Notebook: a nanobody against an acyl-CoA thioesterase domain

The target is an acyl-CoA thioesterase domain-containing protein from Rhodococcus, and the sequence used may be one domain of it. Thioesterases of this kind cleave the thioester bond of acyl-CoA molecules.

Target sequence: MATPPEFDVWIRLLTDLDFTAQERAAVLLDALPPGLFATLTMPVAIPTIEFTAHFTPEHLTADPRTLSPWYRLRHGTAWATDTLCVDESELFDSTGRLAARARQLRRILS

The site centers on the target strand F7 to L13, with E6 and L14 at its ends. Around it lie the target's V27 and L28, the loop A31 to P33, F37, the stretch L40 to P43, and W70. Most of these side chains are apolar, so the surface offers much to pack against and little charge to pair with.

The binder is a nanobody of 113 residues, numbered sequentially along the chain rather than by an antibody scheme.

Starting binder sequence: DVQLQASGGGSVQAGGSLRLSCVASQNISTIIWMGWYRQVPGSQRERVALITQEIVILAGSVEGRFTISRDNAKNSIYLQMNNLKPEDSAVYYCRALKNGFYWGQGTQVTVSS

Backbone model:
């Protein structure tokens, strides 16, 4: 991450359906507003152009029924222009082990 | 416009509990997110908790002690604050995002040691 994260928070899903550990992590990585958007005084639509996530082998084999639903999410904007931004995310399980990393290109609509 | 009315603040001893309520003037199922912020004099407002239709977010300083919830039928969100500490003393504000940002009036929480 080229800059310090703009968000460092605990996050969970409200509904814990029969997701695999990978599916839960993927949904959480996409759920937080982008760092640029969260600091704006004007909410704008920021649809995703490209989303890439890499999951650790340990998290891919984890049993979601025994995992805490809480994750620590570190999320920030790597760079932005008037029309585009790139966000980077790290997701850690409740024991502090890395579960996933993500990079997301978004379009800033105005 | 969304109007937000916060209530439930007060004074408690450290280790005590309080429950904040925020009632919205519109159906909260149409609100993108709602949440709680707090401010001590001389500082910027900081995010404490946020709830959407799908997720909850908590600040690290309140994890394990505070719970945010929603009741769509009452157009309300709540912040249950347990094991309160003096550093939790602040004015607490309800906030919502719909077509813009909306703030409620603050409610004072005071935690004495």

In the starting model, CDR2 lies along the target strand. Binder E54, I55, V56, I57 and L58 supply most of the contact, and 54, 56 and 58 form backbone-to-backbone hydrogen bonds with target L14, R12 and W10. Framework residues R47 and E63 pack against target F7 and W10, respectively. In CDR3, L97 and F101 reach target L40, T41 and P43.

Nothing here is measured in a lab: the structures are computed, and each effect is called from a prediction model's own scoring of the interface. Each round starts from the running best.

Round 1. The substitutions are I51V, T52I and L58I, all in CDR2. Following them, this binder is predicted to bind the target as strongly as before, and the running best stays the starting design. I51 packs on target L14, and V51 loses that contact. T52 only grazes L14, while I52 grazes A31 and L32. At 58, isoleucine keeps leucine's backbone bond to W10 and its packing on W70. These are exchanges among mostly similar, modest side chains, which may be why little changes overall.

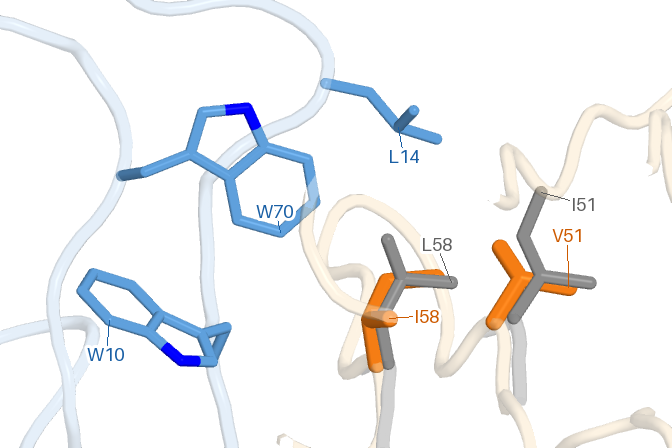
Close-up of L58I and I51V with target residues W10, L14 and W70; the old side chains are gray, the new ones orange and the target's residues blue. Throughout, dashed lines are the polar contacts of just the one model drawn; the discussion ignores those that don't recur across predictions.

Round 2. The substitution is V56I, in the middle of CDR2. Introduce it and what you get is, by prediction, no shift in binding; the running best is unchanged. V56 bonds backbone to backbone with target R12 and packs on L14 and W70, and I56 does exactly the same. One extra carbon on an apolar side chain seems to be tolerated here without adding anything.

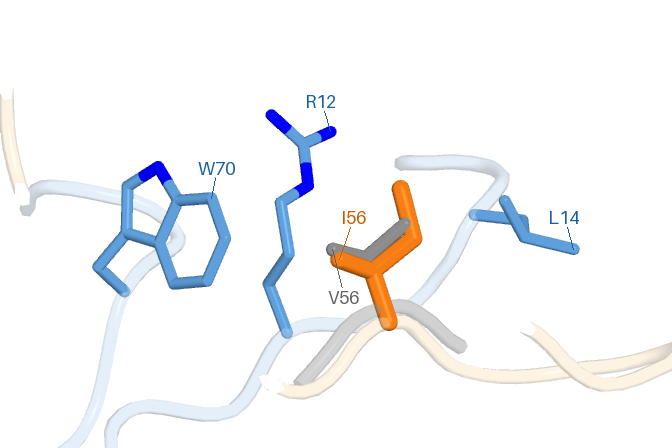
Close-up of V56I with target residues R12, L14 and W70.

Round 3. The substitution is L58F, toward the end of CDR2. With it applied, binding to the target is presumably enhanced, and F58 enters the running best. Both side chains pack on target W70, and both residues keep the backbone bond to W10. The likely gain is aromatic: phenylalanine offers a broad, flat face to a tryptophan. Elsewhere, the side chain of binder R47 now hydrogen-bonds to the backbone of target E6, and binder I55 also packs on R12.

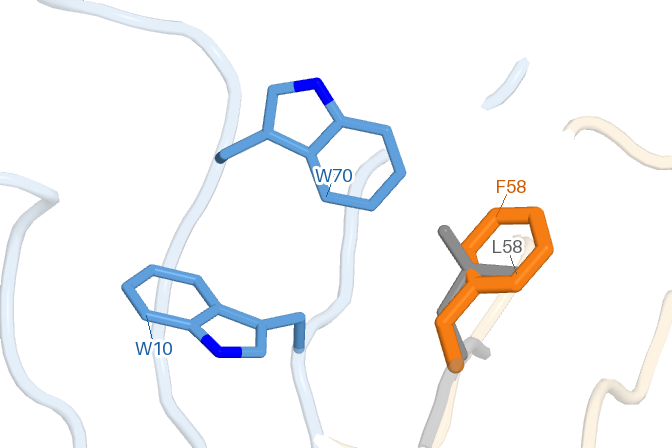
Close-up of L58F with target residues W10 and W70.

Round 4. The substitution is V56P. The P56 variant probably binds far less strongly, so V56 stays in the running best. V56 holds its backbone bond to target R12 and packs on R12, L14 and W70; with P56, the model no longer places the residue with confidence. Proline has no backbone N–H and a restricted backbone, so it is likely a poor fit for a segment held by backbone pairing.

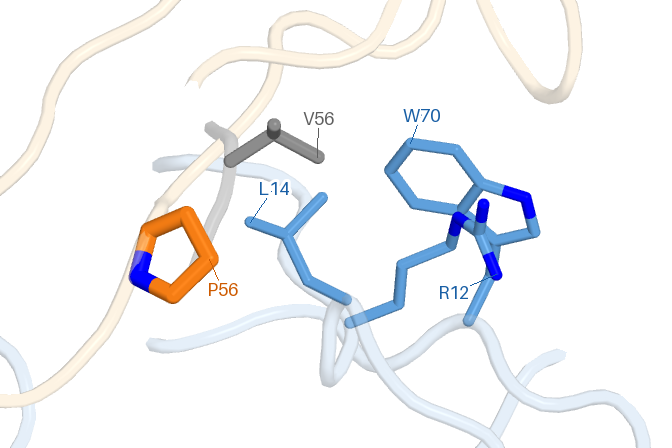
Close-up of V56P with target residues R12, L14 and W70.

Round 5. The substitutions are V56I, I57N and G100Y, two in CDR2 and one in CDR3. Following them, this binder is predicted to bind the target much more weakly, and none is kept. Before the change, I57 packs on target F7, V9, I11 and L32, V56 holds its usual contacts, and G100 just brushes P43. Afterward, none of the three positions has a reliable placement. V56I is neutral on its own in round 2, so suspicion falls on the other two, perhaps on polar asparagine in an apolar patch, but the round does not separate them.

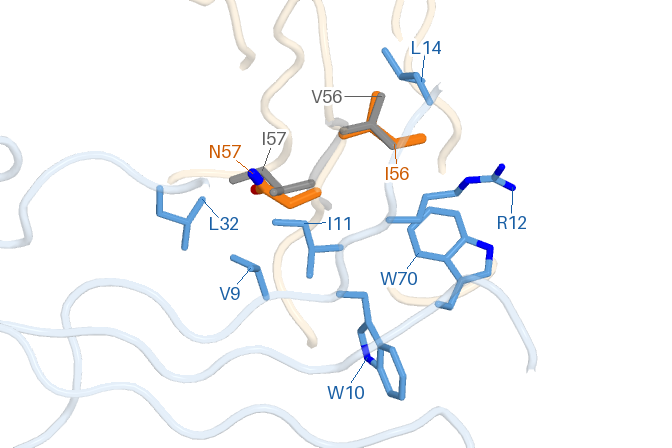
Close-up of V56I and I57N with target residues V9, W10, I11, R12, L14, L32 and W70.

Round 6. The substitution is F101T, in CDR3. Introduce it and what you get is a predicted improvement in binding, so T101 joins the running best. The contacts do not readily explain this. F101 packs on target F37, L40, T41, M42 and P43, whereas T101 has no lasting contact, and I55 and I57 also lose some of theirs. In partial exchange, binder W33 packs on L40, and the side chain of R95 hydrogen-bonds to the backbone of target T39.

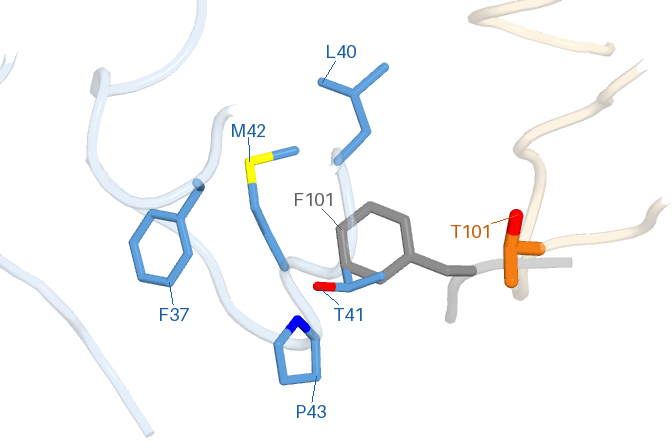
Close-up of F101T with target residues F37, L40, T41, M42 and P43.

Round 7. The substitution is I55Y, in CDR2. With it applied, binding to the target is presumably maintained, and the running best keeps I55. I55 packs on target I11 and A31. Y55 reaches further, touching I11, L13, A31 and L32, and its side chain hydrogen-bonds to the backbone of A31. The longer contact list brings no predicted benefit, and the contacts alone do not say why.

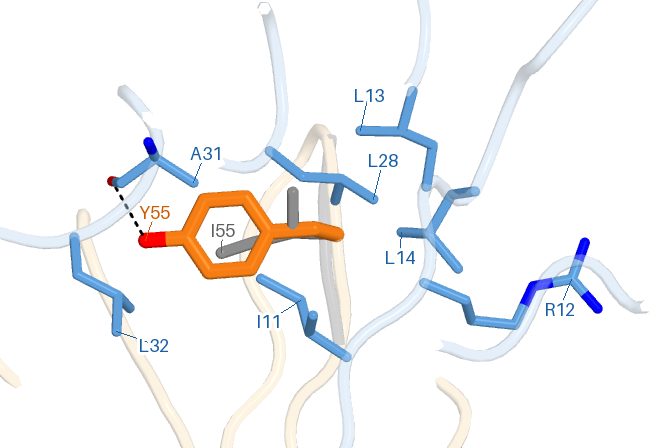
Close-up of I55Y with target residues I11, R12, L13, L14, L28, A31 and L32.

Round 8. The substitutions are E54L, I57A and T101F, the last restoring the original phenylalanine. The variant carrying all three is predicted to bind the target more strongly, and all three enter the running best. L54 keeps the backbone bond to target L14, A57 still packs on V9 and I11, and F101 regains F37, L40, T41, M42 and P43. Binder L97 now packs on F37 and P43, while W33 loses L40 and R95 loses its bond to T39. Replacing a charged glutamate with leucine plausibly suits the apolar surroundings, but the credit cannot be divided here.

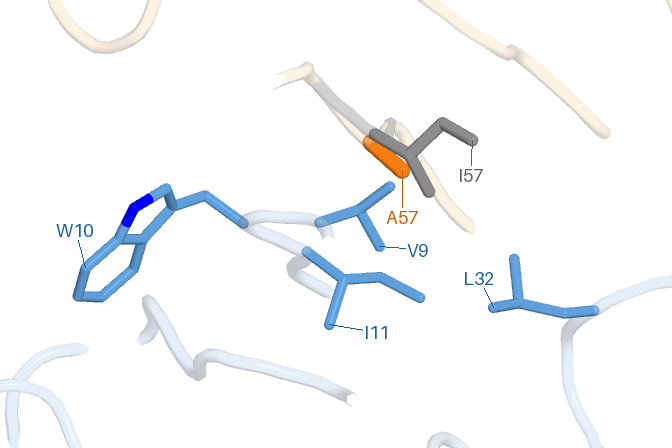
Close-up of I57A with target residues V9, W10, I11 and L32.

Round 9. The substitution is A57L. Following it, this binder is predicted to bind the target more weakly, and A57 stays. Both alanine and leucine pack on target V9 and I11. With L57, binder V56 gains packing on W70, but W33 loses its contact with P33. The larger side chain is probably more than this spot accommodates well.

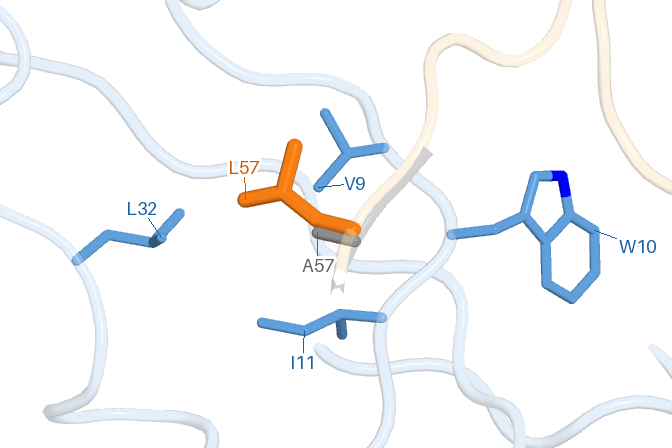
Close-up of A57L with target residues V9, W10, I11 and L32.

Round 10. The substitution is L54M. Introduce it and what you get is, by prediction, no shift in binding, and the running best retains L54. Both residues make the same backbone bond to target L14. Methionine is also apolar and similar in size to leucine, which likely makes the two interchangeable here.

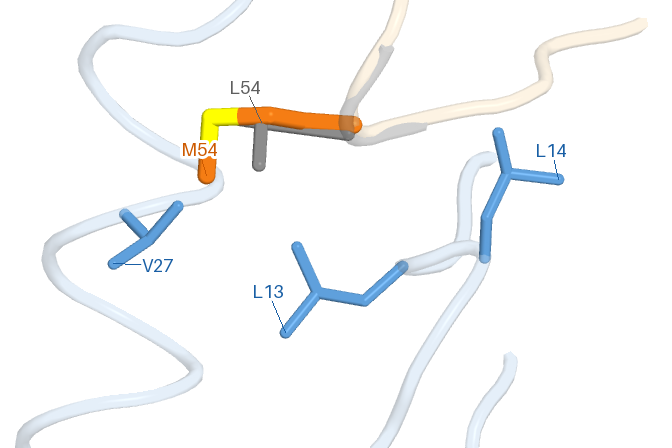
Close-up of L54M with target residues L13, L14 and V27.

Round 11. The substitution is F58G. With it applied, binding to the target is presumably sharply reduced, and F58 stays. G58 keeps the backbone bond to target W10 but has no side chain to pack on W70. V56 picks up some contact with W70, evidently not enough to compensate. The backbone bond alone does not appear to be sufficient at 58.

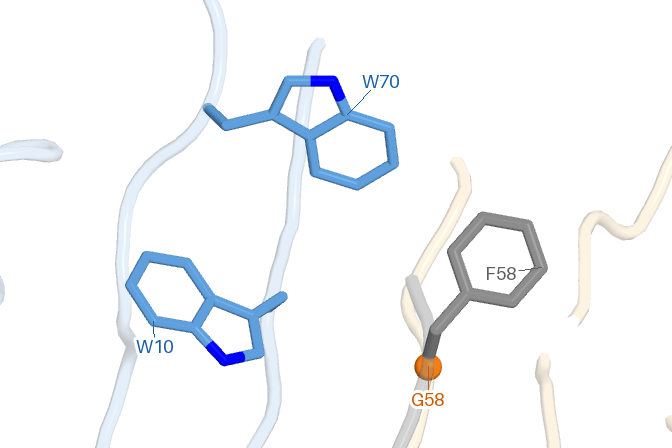
Close-up of F58G with target residues W10 and W70.

Round 12. The substitution is A57Y. The Y57 variant probably binds far less strongly, leaving A57 in place. A57 packs on target V9 and I11; Y57 adds F7 and L32, and I51 and L54 gain contacts too. Meanwhile W33 leaves P33 and L97 leaves F37. The bulk of tyrosine is the likely problem, since more contact at 57 does not help.

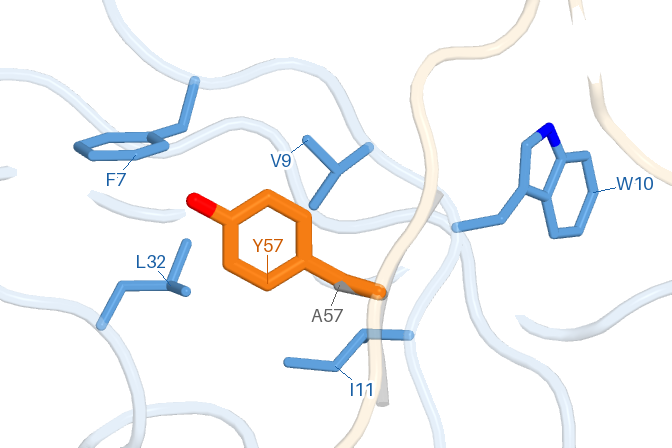
Close-up of A57Y with target residues F7, V9, W10, I11 and L32.

Round 13. The substitution is L54N. Following it, this binder is predicted to bind the target more weakly, and L54 stays. The backbone bond to target L14 is present with either residue, so the difference probably lies in the side chain: asparagine is polar, and its neighborhood on the target is largely apolar.

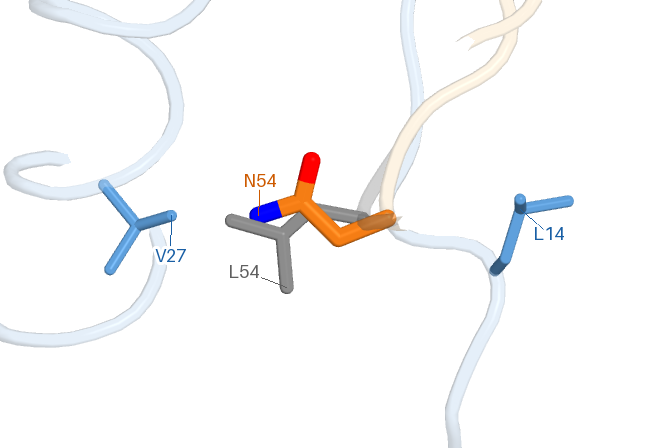
Close-up of L54N with target residues L14 and V27.

Round 14. The substitutions are L50K, F58I and L97F, the first two in CDR2 and the third in CDR3. Introduce them and what you get is a steep predicted decline in binding; none is kept. L50 touches target L32 only lightly, F58 bonds to W10 and packs on W70, and L97 packs on F37 and P43. After the change, none of the three is placed with confidence. A charged lysine near apolar L32 may contribute, but the three effects remain entangled.

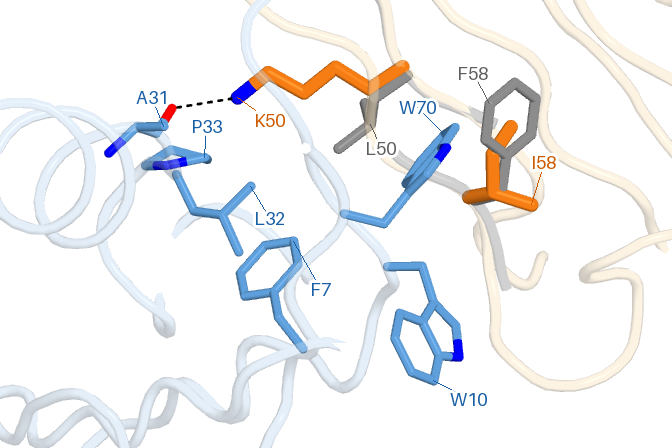
Close-up of F58I and L50K with target residues F7, W10, A31, L32, P33 and W70.

Round 15. The substitution is A57I, which returns the starting residue to this position. With it applied, binding to the target is presumably reduced, and A57 stays. I57 packs on target F7 as well as V9 and I11, and L54 and V56 gain contacts, yet W33 again loses P33. As with leucine and tyrosine, the added bulk is the probable cost.

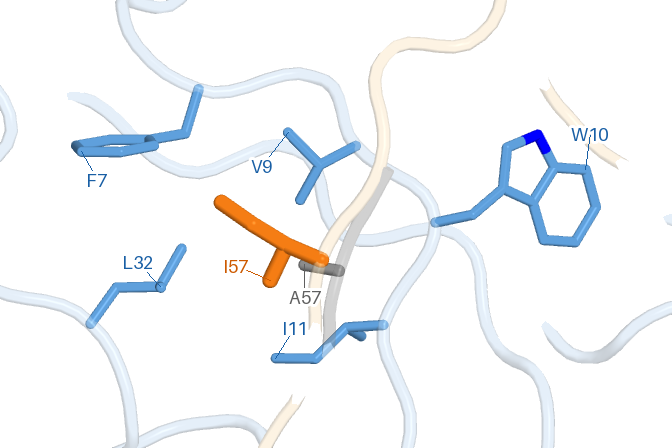
Close-up of A57I with target residues F7, V9, W10, I11 and L32.

Round 16. The substitution is V56W. The W56 variant probably binds far less strongly, so V56 stays. Both residues make the backbone-to-backbone bond with target R12 and pack on R12 and L14, so the listed contacts do not account for the drop. Tryptophan's much greater size is a reasonable suspect, given that isoleucine is tolerated in round 2.

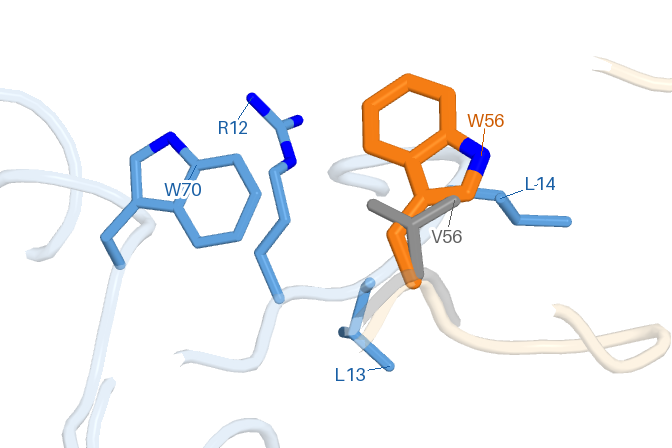
Close-up of V56W with target residues R12, L13, L14 and W70.

The final design is the running best from round 8. It differs from the starting binder by E54L, I57A and L58F, and is predicted to bind the target much more strongly.

Final binder sequence: DVQLQASGGGSVQAGGSLRLSCVASQNISTIIWMGWYRQVPGSQRERVALITQLIVAFAGSVEGRFTISRDNAKNSIYLQMNNLKPEDSAVYYCRALKNGFYWGQGTQVTVSS

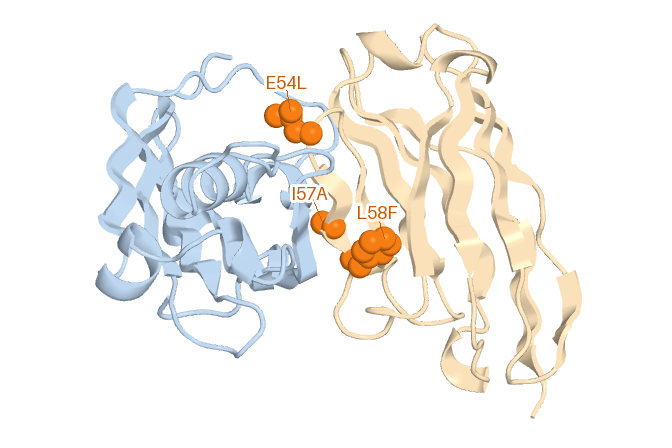
The whole final complex, with the target pale blue, the binder pale orange, and the side chains that differ from the start as orange spheres.

What this target wants, as far as the predictions go, is a CDR2 that pairs with its strand through the backbone and presents apolar side chains of the right size. Position 58 favors phenylalanine against target W70; glycine is strongly disfavored. Position 57 favors small alanine, which packs on V9 and I11; isoleucine, leucine and tyrosine all fare worse, even when they touch more. Position 56 favors a modest apolar residue such as valine or isoleucine beside R12 and L14, and disfavors proline and tryptophan. Position 54 favors leucine or methionine over asparagine; the advantage over the original glutamate is likely but not isolated. Position 55 accepts isoleucine or tyrosine.

CDR3 is less settled. F101 covers target F37 and L40 to P43 in the final design, yet threonine is favored in one background, and the return to phenylalanine comes with other changes. L97 packs on F37 and P43, but its replacement is tested only in company. Overall, the predictions favor matching size and polarity to each spot over collecting contacts.